Biochemist: The target is an acylphosphatase-1-like protein from Diorhabda: MAEKLISVEFEVFGRVQGVLFGRYMMKAAKYLQVRGLITNTHRHSVKGVIEGRSSSIESMKWWLRKQGSPFSYIALTIFTDEKEIDQYTYKSFKVRA

The starting binder is a nanobody: QVQLVESGGGLVQAGGSLRLSCAASRRISSKSAMAWFRQAPGKEREFVAKINWRSGSTTYGDSVKGRFTISRDKGKNTVYLQMDSLKPEDTAVYYCAARETIGRFNDPDFYIYWGQGTQVTVSS

Structural biologist: Every structure and every effect on binding here is a computational prediction, not a measurement.

Biochemist: Numbering each chain sequentially, the first step is R104→N/F110→L in the binder's CDR3. What happens?

Structural biologist: The variant is expected to be a far weaker binder and has no reliable pose. R104 had formed a salt bridge with target E11, while F110 lay against target L37, G48 and V49. Losing either the charge or the broad ring could be responsible, and the starting design stays.

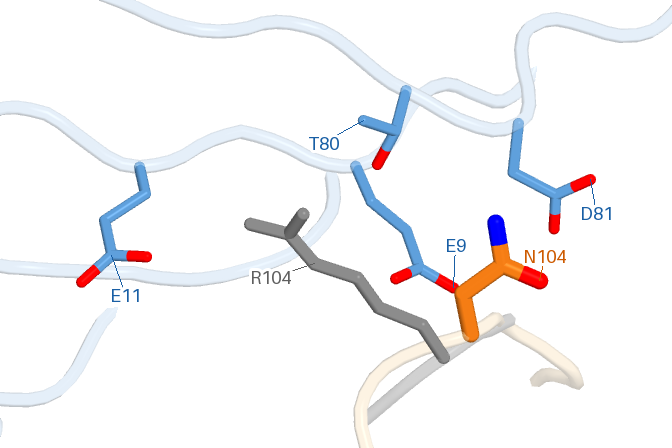
R104→N near target E9, E11, T80 and D81, with the old side chain gray, the new one orange and target residues blue. Only one of the repeated predictions is pictured each time, with dashes for its possible hydrogen bonds; the text goes by what most predictions agree on, which may be fewer bonds.

Biochemist: What about K31→R/Y111→F?

Structural biologist: That is computed to be favorable and becomes the current lead. In CDR1, arginine keeps lysine's salt bridge to target D86, while neither ring at CDR3 position 111 touches the target steadily. These contacts don't explain the gain.

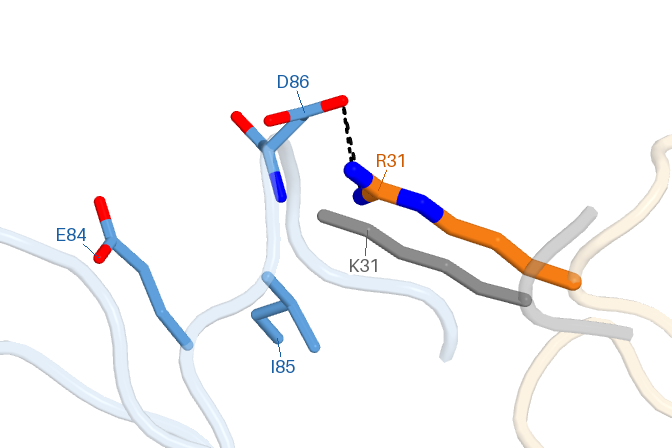
K31→R beside target E84, I85 and D86.

Biochemist: And adding R104→T/I112→D in CDR3?

Structural biologist: The modelled interface improves, so both mutations carry forward. I112 only grazed target T89, whereas aspartate pairs with the target's positive K94 and R96. T104 keeps a backbone hydrogen bond to target E9 and adds side-chain hydrogen bonding and packing there. The pose also shifts, breaking the salt bridges from R31 to target D86 and R99 to target E9, so the credit can't be divided.

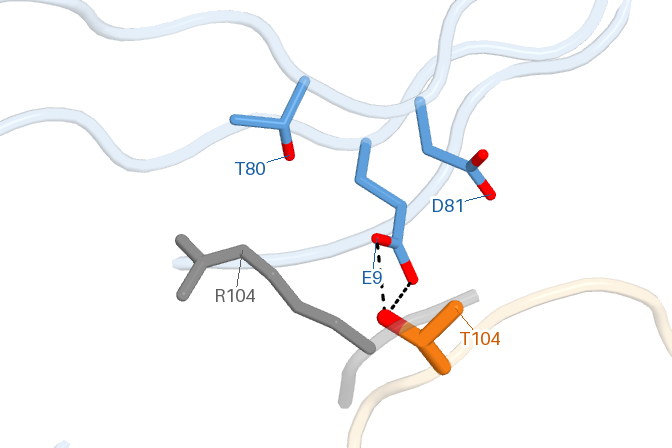
R104→T beside target E9, T80 and D81.

Biochemist: How does D109→G/F110→N fare?

Structural biologist: It is computed to be strongly unfavorable, with no dependable placement. D109 had hydrogen-bonded to target T39, and F110 had covered target L37, T39 and G48. Glycine removes a side chain and asparagine puts a polar group on a largely nonpolar patch, so both plausibly hurt.

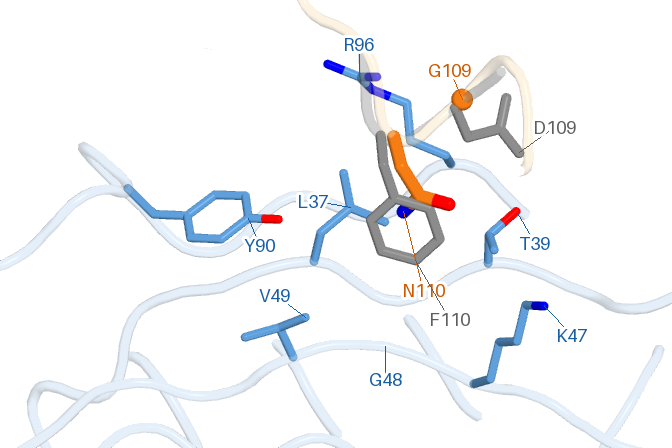
D109→G/F110→N overlaid on the earlier pose, near target L37, T39, G48 and R96.

Biochemist: What does I102→F/T104→F do?

Structural biologist: The modelled interface deteriorates sharply, leaving the pose uncertain. I102 had fitted among target S7, E51, K83 and T89, with T104 bonded to target E9. The rings may be too bulky there, and threonine's hydroxyl is gone.

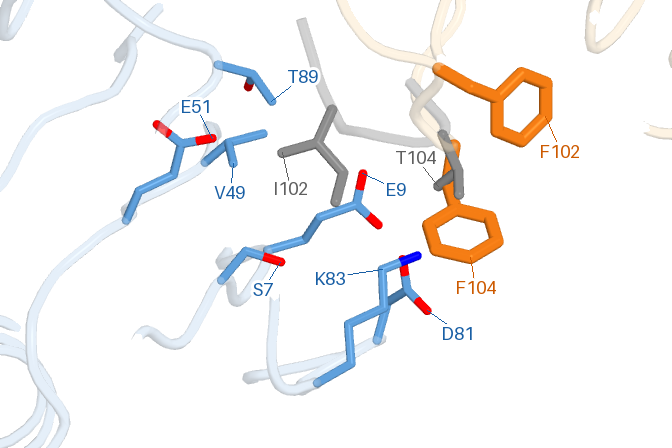
I102→F/T104→F overlaid on the earlier pose, near target S7, E9, E51 and K83.

Biochemist: And G103→K/F105→T?

Structural biologist: A much weaker binder is expected, without a convincing pose. G103 had made little contact, but F105 rested on target E9, K47 and G48. Threonine probably can't cover that surface, though the added lysine may also contribute.

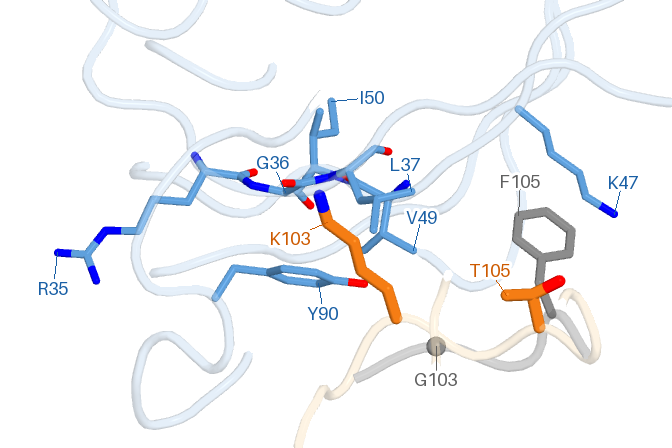
G103→K/F105→T overlaid on the earlier pose, near target L37, K47, V49 and Y90.

Biochemist: What comes of R99→I/E100→Y?

Structural biologist: This step is computed to be very unfavorable, and no clear pose emerges. R99 and E100 only brushed target Y90 and T89, respectively, so direct contacts don't account for it. Perhaps these charged residues help shape CDR3.

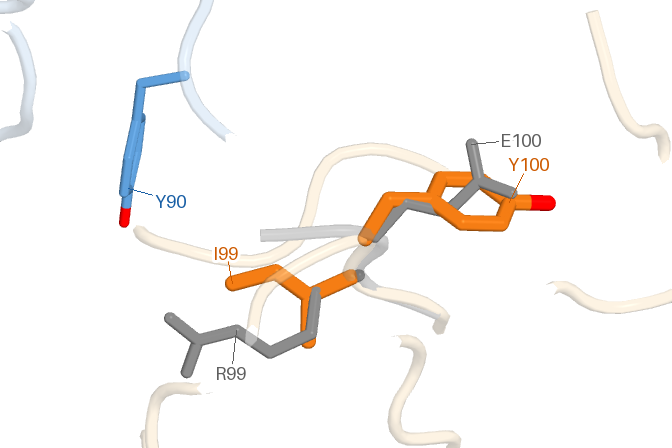
R99→I/E100→Y overlaid on the earlier pose, near target Y90.

Biochemist: How about D107→S/D109→T?

Structural biologist: The variant is expected to bind far more weakly and can't be placed reliably. Serine cannot replace the salt bridge from D107 to target K47, and threonine may disturb D109's contacts with target T39 and R96. The current lead stands.

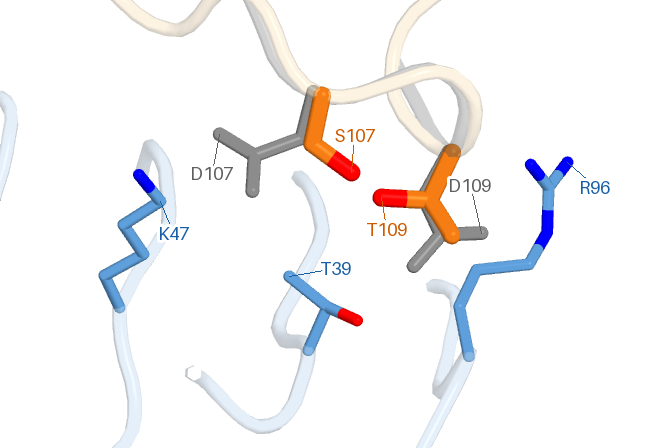
D107→S/D109→T overlaid on the earlier pose, near target T39, K47 and R96.

Biochemist: And T101→N/D109→Q?

Structural biologist: This is expected to be a stronger binder and becomes the current lead. N101 still rests against target T89 and Y90 and adds a hydrogen bond to that threonine. Q109 trades the hydrogen bond to target T39 for one to the backbone of target A97, probably through its longer reach. R31 also regains its salt bridge with target D86. Either mutation could drive the gain.

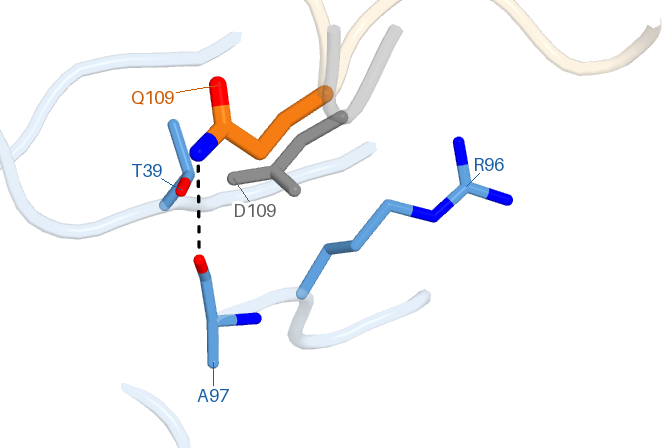
D109→Q beside target T39, R96 and A97.

Biochemist: From there, what about D107→Y/D112→P?

Structural biologist: The modelled interface deteriorates severely, with no trustworthy pose. The mutations remove the acids that paired with target K47, K94 and R96, a likely cause, and proline may also distort the loop.

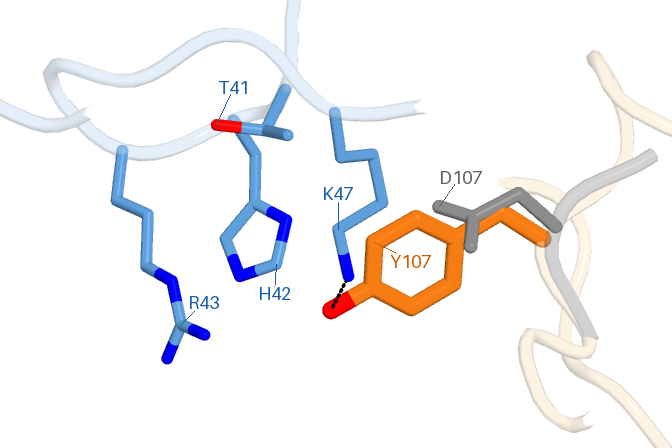
D107→Y near target T41, H42, R43 and K47.

Biochemist: What happens with N101→S/Q109→T?

Structural biologist: It is computed to be highly unfavorable. S101 hydrogen-bonds to target Y90 instead of T89. T109 holds on to target R96 but loses T39 and A97. The shorter side chains seem unable to span the same surface.

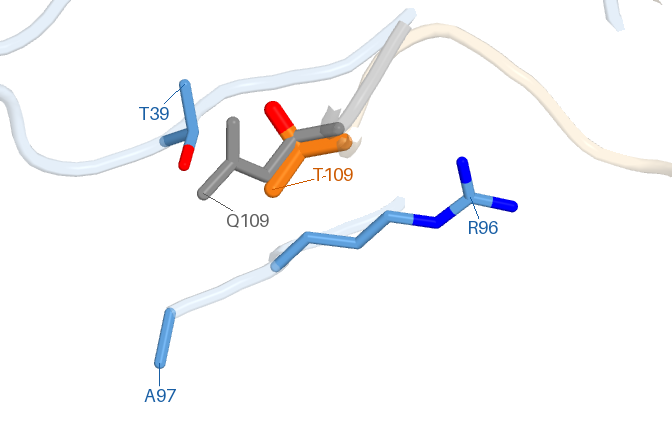
Q109→T beside target T39, R96 and A97.

Biochemist: And R31→F/N101→S?

Structural biologist: A weaker binder is expected. Phenylalanine makes no lasting contact, giving up arginine's salt bridge to target D86 and hydrogen bond to target Q87. S101 again swaps target T89 for Y90 as its bonding partner, so the cost may be shared.

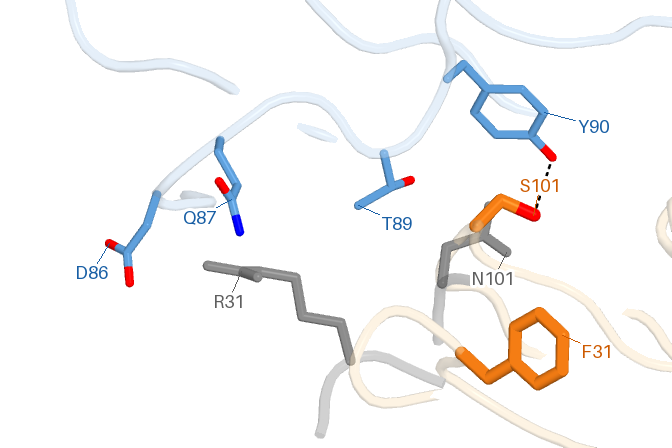
R31→F/N101→S near target D86, Q87, T89 and Y90.

Biochemist: How does R31→N/G103→K compare?

Structural biologist: The modelled interface deteriorates relative to the current lead. K103 gains a salt bridge to target E51 and a hydrogen bond to target S7, but the short, neutral N31 loses target D86 and Q87. The new contacts apparently don't offset that, or replacing glycine has its own cost.

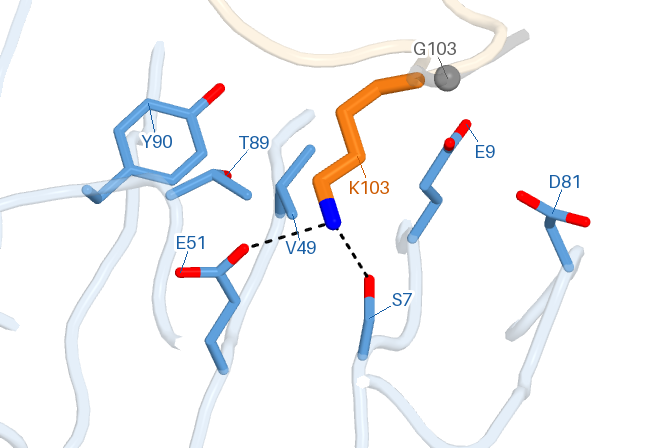
G103→K near target S7, E9, V49 and E51.

Biochemist: What about N101→S/D107→A?

Structural biologist: That pair is computed to be very unfavorable, leaving the pose unresolved. Alanine has no charge to offer target K47, and serine lacks the amide that bonded to target T89. Both losses may matter.

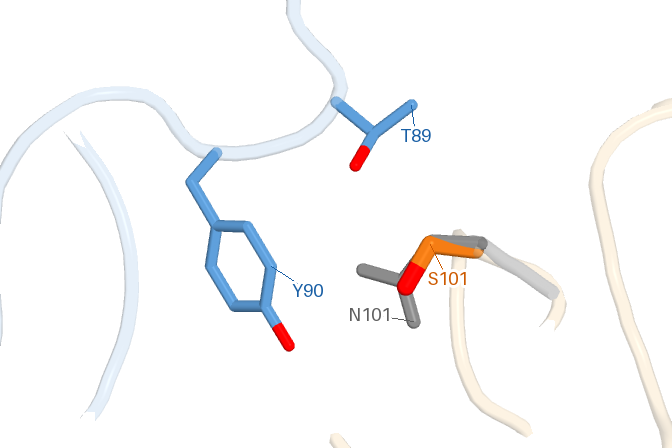
N101→S overlaid on the earlier pose, near target T89 and Y90.

Biochemist: And I102→D/D107→S?

Structural biologist: It is expected to be a much weaker binder. D102 loses the backbone hydrogen bond to target K83, and S107 offers target K47 only a hydrogen bond in place of a salt bridge. R31 also lets go of target D86 and Q87, suggesting that the disturbance spreads to CDR1.

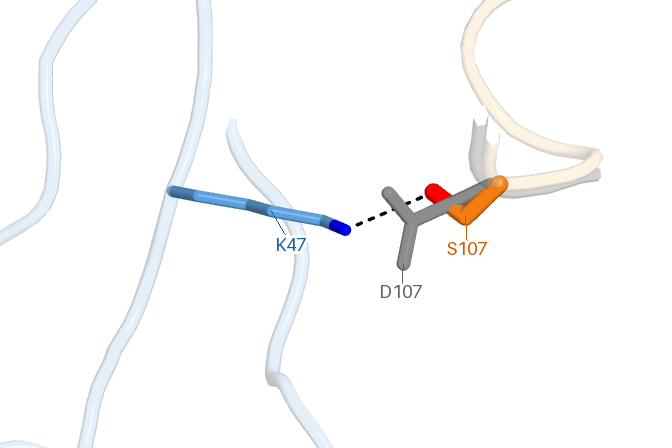
D107→S beside target K47.

Biochemist: What does T104→P/F110→G do?

Structural biologist: The modelled interface deteriorates greatly, and no credible pose remains. Proline lacks both the hydroxyl and the backbone NH that threonine can offer target E9. Glycine removes the ring that covered target L37, T39, K47 and G48. Either could explain it.

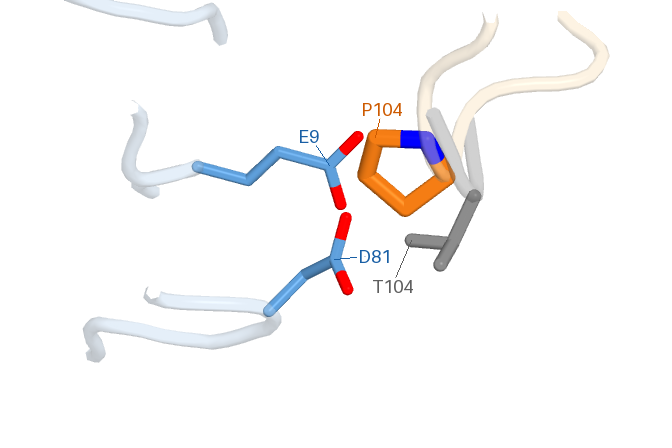
T104→P overlaid on the earlier pose, near target E9 and D81.

Biochemist: Which design comes out best overall?

Structural biologist: The one carrying K31→R/T101→N/R104→T/D109→Q/Y111→F/I112→D. It is expected to be a far stronger binder than the start, and its interface is predicted with confidence: QVQLVESGGGLVQAGGSLRLSCAASRRISSRSAMAWFRQAPGKEREFVAKINWRSGSTTYGDSVKGRFTISRDKGKNTVYLQMDSLKPEDTAVYYCAARENIGTFNDPQFFDYWGQGTQVTVSS

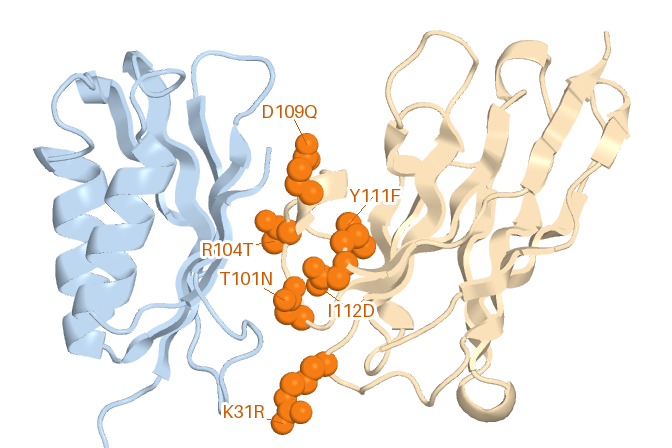
The final complex, with the target pale blue, the binder pale orange and side chains that differ from the start as orange spheres.

Biochemist: So what does this target want from a binder?

Structural biologist: The predictions favor a CDR3 that lays aromatic rings on the target's strands, with F105 against target E9 and K47, and F110 over target L37, T39, K47 and G48. Around them they favor complementary charges: D107 for target K47, D112 for target K94 and R96, and R31 in CDR1 for target D86. Neutral polar side chains supply further hydrogen bonds, from a compact T104 to target E9, and from the amides N101 and Q109 to target T89 and the A97 backbone. I102 bonds through its backbone to target K83.

They disfavor shrinking those rings, removing the charges at binder positions 31, 107 and 112, shortening the amides, putting rings at 102 and 104, or replacing R99 and E100 together. Since every step pairs two mutations, each single-position preference remains an inference.